The target was the PX domain of mouse SH3 and PX domain-containing protein 2A: YCVQDATVVDVEKRRSPSKHYVYIINVTWSDSTSQTIYRRYSKFFDLQMQLLDKFPIEGGQKDPKQRIIPFLPGKILFRRSHIRDVAVKRLKPIDEYCRALVRLPPHISQCDEVFRFFEARPEDV

The starting design was a 74-residue helical minibinder: SLAEELAAAVAEAKANFSPQAMEKVMILYRKLQKSGDESGESLEAMIEGARFFFGDIDEEEVEKLEKKYKKLNQ

The site centred on a hydrophobic patch formed by the target's F45, M49, L52, F71 and L72, which the binder's second helix covered with help from its third. Nearby, a binder loop carrying I57 and D58 ran along the target's Y21, R40 and S42. All structures and binding outcomes here were computed by a model, and none was measured.

Round 1 changed I to T at position 27 and R to M at position 30, and predicted binding stayed about the same. On the second helix, T27 only grazed the target's M49, while M30 traded a salt bridge to target D53 for contact with F45. Gains and losses may have cancelled, and neither mutation was kept.

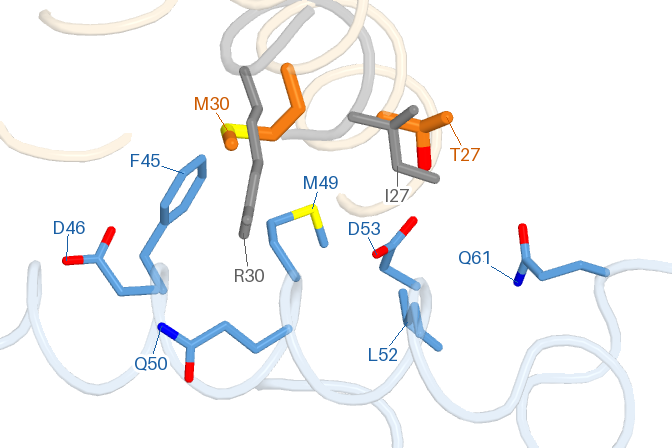
Positions 27 (I to T) and 30 (R to M), old side chains gray and new orange, with target F45, M49 and D53 in blue. These views use one predicted model apiece and draw its polar contacts as dashes; a bond that most other predictions lack is treated as absent in the text.

Round 2 combined M to I at position 22, G to Q at position 55 and D to M at position 56, and was predicted to bind worse. In the loop, M56 reached the target's L77, but I22 and Q55 offered little contact. The binder's R30 and K34 also lost their salt bridges to target D53.

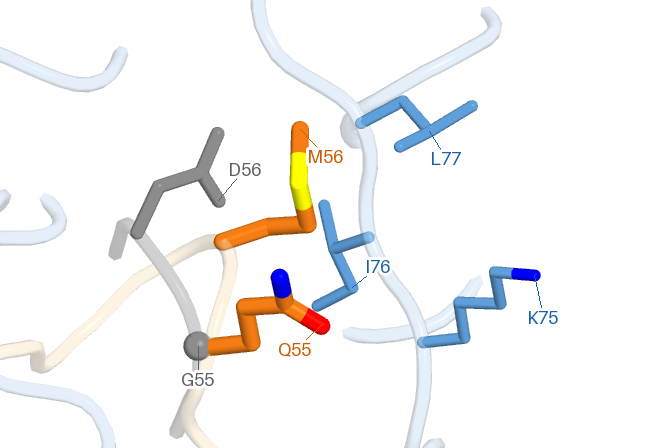
Positions 55 (G to Q) and 56 (D to M) with target K75, I76 and L77.

In round 3, Q to V at position 20, M to W at position 22 and E to Y at position 23 made predicted binding far weaker. The new rings found contacts, but Y23 could not keep the salt bridge to the target's R67. The binder's I57 also lost its backbone hydrogen bond to target Y21, suggesting that the disturbance spread to the loop.

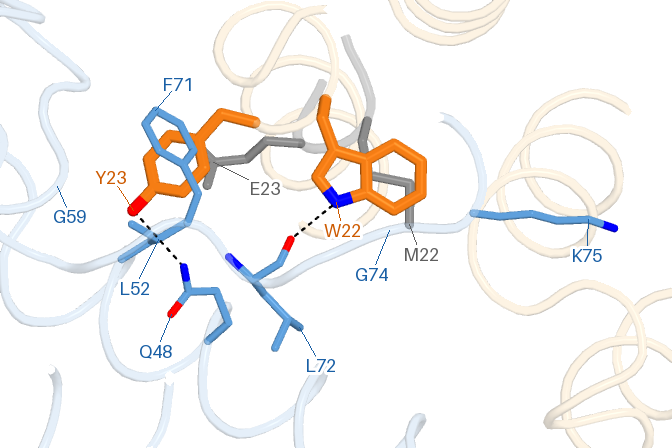
Positions 22 (M to W) and 23 (E to Y) with target Q48, F71 and L72.

Round 4 tried M to H at position 22, F to S at position 54 and I to W at position 57, and predicted affinity was lower. The binder's F54 had nestled against the target's Y41, S42 and F45, a space serine was probably too small to fill. H22 and W57 both found contacts, though the three effects could not be separated.

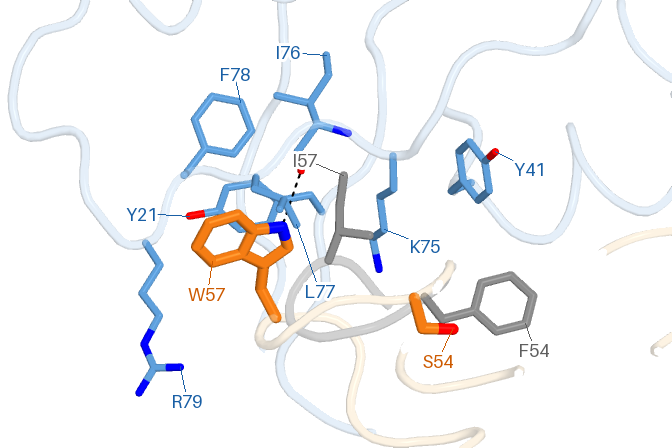
Positions 54 (F to S) and 57 (I to W) with target Y21, Y41 and K75.

M to Y at position 26, alone in round 5, was predicted to weaken binding greatly. Methionine had lain mid-patch among the target's F45, Q48, M49 and L72. Tyrosine added hydrogen bonds to target Y41 and L72, but its rigid, polar-tipped ring presumably fitted less well than a flexible hydrophobic chain.

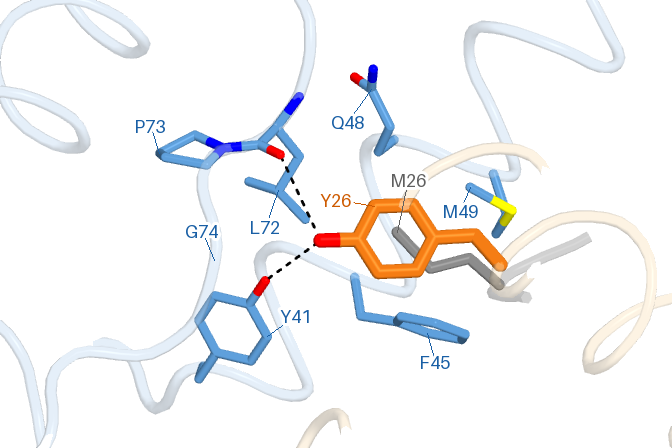
M to Y at position 26 among target Y41, F45, M49 and L72.

Round 6 made E to D at position 23, which was predicted to be harmful. Aspartate kept the salt bridge to the target's R67 but lost contact with its L52 and the hydrogen bond to its Q61. With charge unchanged, shorter reach was the likely cost.

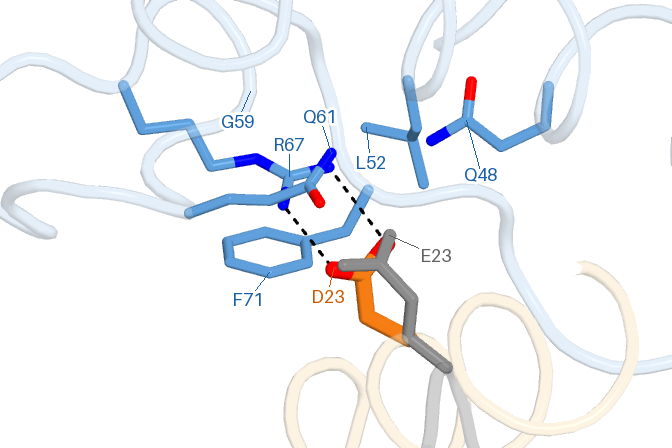
E to D at position 23 with target L52, Q61 and R67.

Round 7 paired E to D at position 23 with I to D at position 57, and predicted binding was weaker than for the best design so far, still the start. D57 formed a salt bridge with the target's R90 and a hydrogen bond with its Y23. These apparently did not make up for the same losses at binder position 23.

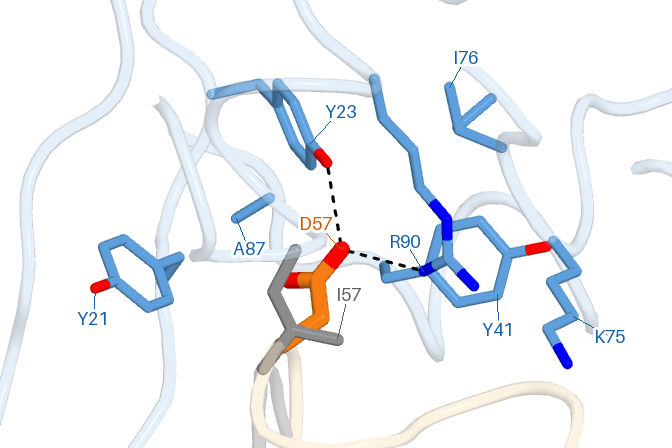
I to D at position 57 with target Y23, Y41 and R90.

In round 8, I to W at position 57 was predicted to be harmless. Tryptophan preserved the backbone hydrogen bond to the target's Y21 and reached its V11 and A87, while leaving its Y41. There seemed to be room for bulk but no reward, so isoleucine stayed.

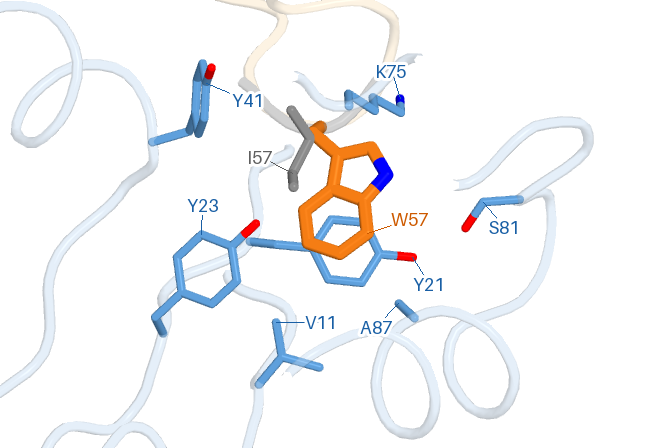
I to W at position 57 with target V11, Y21, Y23 and A87.

Round 9, D to Y at position 58, lowered predicted affinity. Aspartate had made a salt bridge to the target's R40 and hydrogen bonds to the side chain and backbone of its S42. Tyrosine lost these and the binder shifted, suggesting that the small acid had anchored the loop.

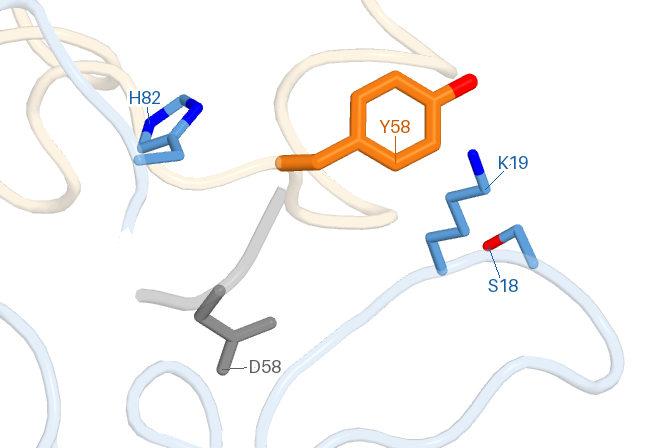
D to Y at position 58 with target K19 and H82, the old binder laid onto the new pose.

With K to E at position 14 and Q to E at position 20, round 10 was predicted to bind slightly better. E14, on the first helix, brushed the target's R79, and E20 rested on target F71 as glutamine had. Extra negative charge may have suited a site ringed by basic residues. Both mutations were carried forward.

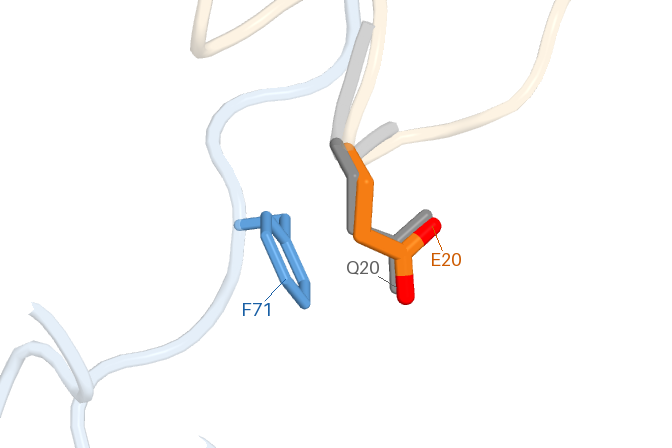
Q to E at position 20 beside target F71.

Round 11 changed F to W at position 17, K to Y at position 34 and E to T at position 61, and predicted binding was far weaker. The old residues had met the target's R79, D53 and S42, respectively. The variant could not be placed reliably on the target, leaving no new contacts to interpret.

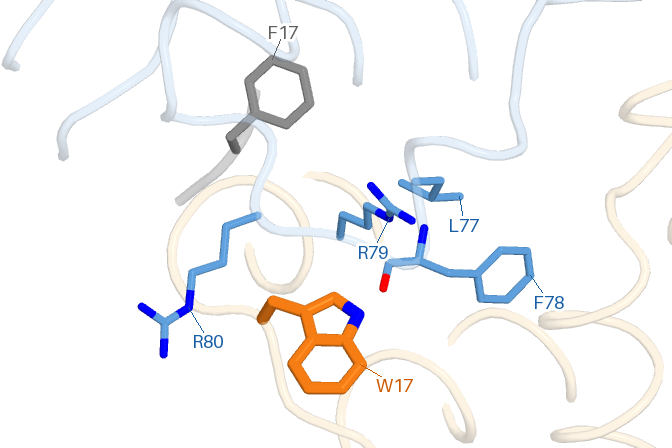
F to W at position 17 with target L77 through R80, the old binder laid onto the new pose.

In round 12, A to Y at position 15, F to W at position 17 and I to T at position 27 were together predicted to be harmful. Y15 found no lasting partner, and W17 exchanged the target's R79 for I76 and L77. The smaller, more polar T27 only skimmed target L52, which may have contributed.

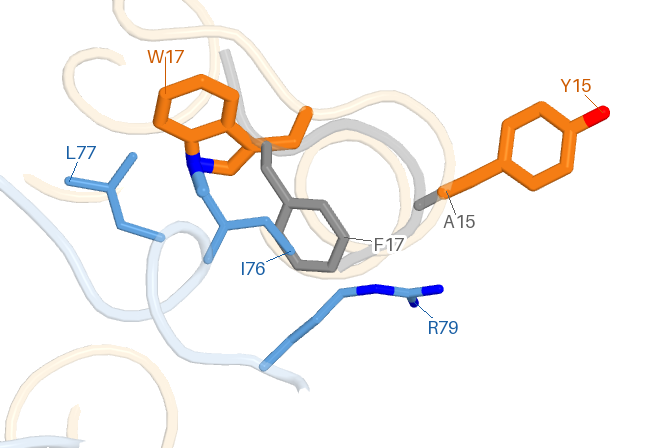
Positions 15 (A to Y) and 17 (F to W) with target I76, L77 and R79.

Round 13, F to I at position 53, was predicted to strengthen binding. Both side chains leaned from the third helix onto the target's F45, so the contacts alone did not explain the gain. The compact isoleucine may have fitted more comfortably against that ring. This became the best design so far.

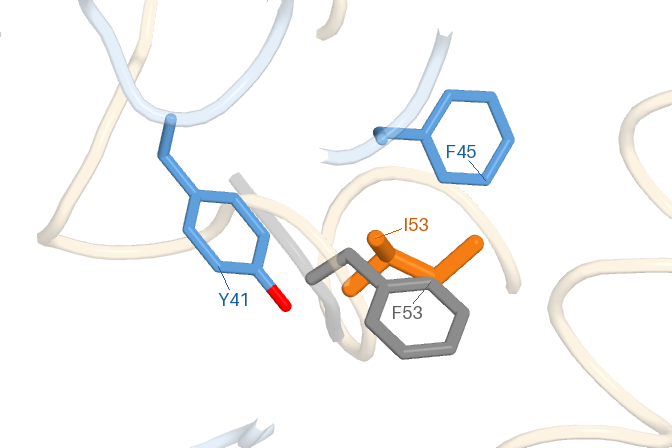
F to I at position 53 with target Y41 and F45.

P to F at position 19 and I to R at position 57 left predicted affinity about level in round 14. F19 added contact with the target's L77, and R57 maintained the backbone hydrogen bond to target Y21, a bond that uses no side-chain atoms. Neither mutation was retained.

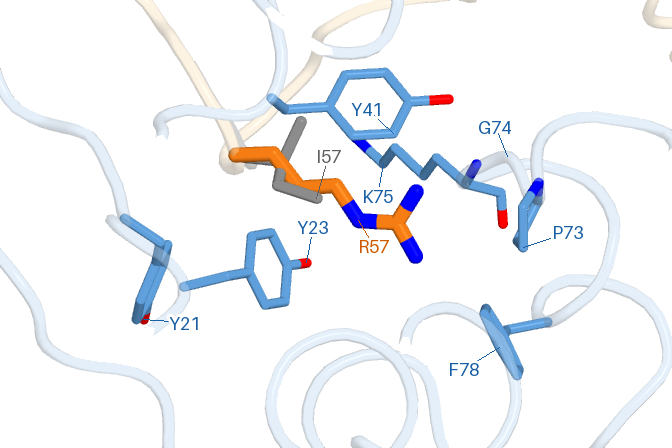
I to R at position 57 with target Y21, Y41 and G74.

Round 15 brought F to P at position 17, D to E at position 56 and E to P at position 61, and predicted binding was slightly stronger. The longer E56 reached the target's V86, while the binder's I57 settled against target Y21 and A87. Neither proline made steady contact, though they may have stiffened the binder. All three were kept.

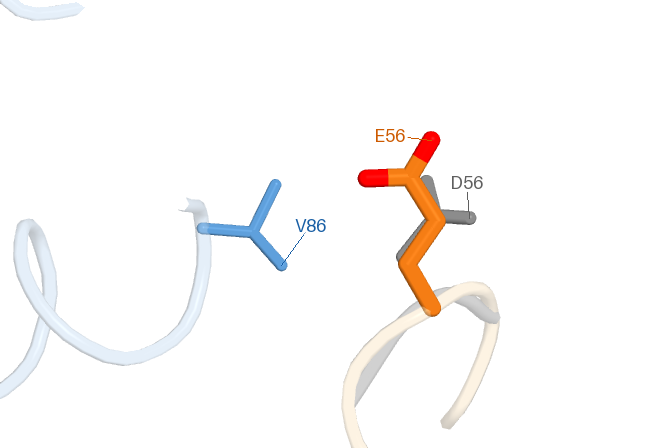
D to E at position 56 beside target V86.

In round 16, D to H at position 58 and E to Q at position 63 gave far lower predicted affinity. Histidine still hydrogen-bonded to the target's S42 but lacked the salt bridge to its R40, and Q63 lost a hydrogen bond to target S18. Together with round 9, this suggested that negative charge mattered at position 58.

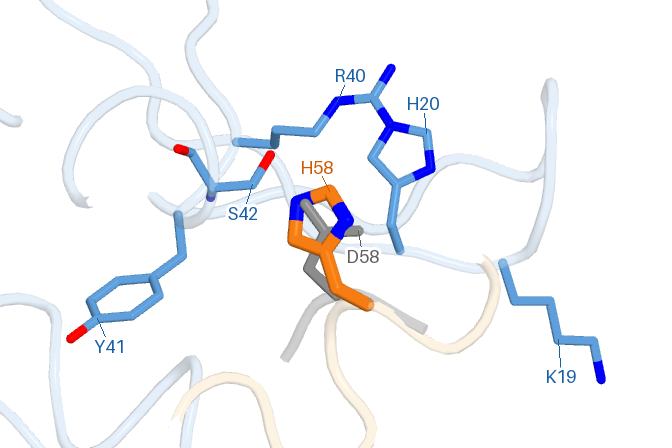
D to H at position 58 with target R40, Y41 and S42.

Round 17 combined E to D at position 23 with I to E at position 57, with little change in predicted binding. D23 again fell short of the target's L52 and Q61, while E57 formed a salt bridge to target R90 and a hydrogen bond to Y23. These may have compensated, although aspartate had made similar bonds in round 7 without rescuing an earlier design. The pair was dropped.

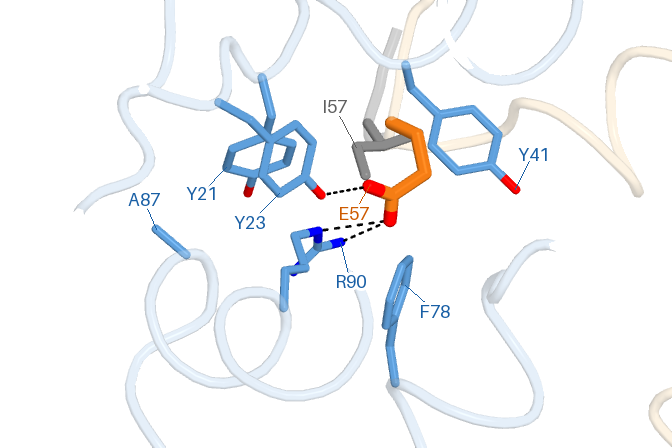
I to E at position 57 with target Y23, F78 and R90.

In round 18, Y to F at position 29 and E to K at position 59 were predicted to be harmless. F29 still lay against the target's F45, and K59 held the same backbone hydrogen bond to target K19, so neither contact seemed to need the original side chain. The best design so far stood.

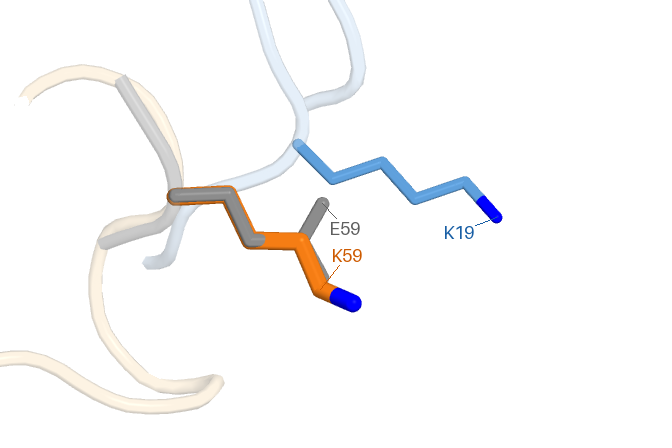
E to K at position 59 beside target K19.

The best design overall carried E14, P17, E20, I53, E56 and P61, and was predicted to bind far better than the start: SLAEELAAAVAEAEANPSPEAMEKVMILYRKLQKSGDESGESLEAMIEGARFIFGEIDEEPVEKLEKKYKKLNQ

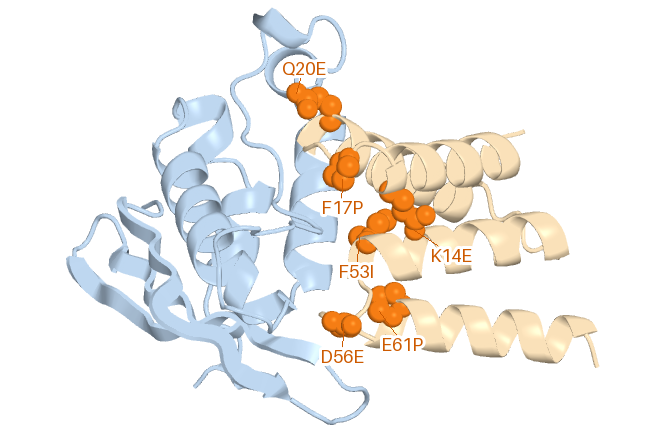
The final complex, with the target pale blue, the binder pale orange and side chains that differ from the start as orange spheres.

The predictions favored a hydrophobic centre around the target's F45, built from a flexible methionine at binder position 26, isoleucine over phenylalanine at 53, an aromatic ring at 29 and probably phenylalanine at 54. Acids flanked this centre: glutamate at 23 reached the target's Q61 and R67, and aspartate at 58 held its R40 and S42. Glutamates at binder positions 14, 20 and 56 accompanied slight gains, though none was tested alone.

Binder positions 57 and 59 paired with the target's backbone and tolerated quite different side chains. The changes to avoid, on these predictions, were tyrosine at 26, replacing the acid at 58 with a ring and, in most settings tried, shortening or replacing the glutamate at 23. Larger side chains often added contacts without raising predicted affinity.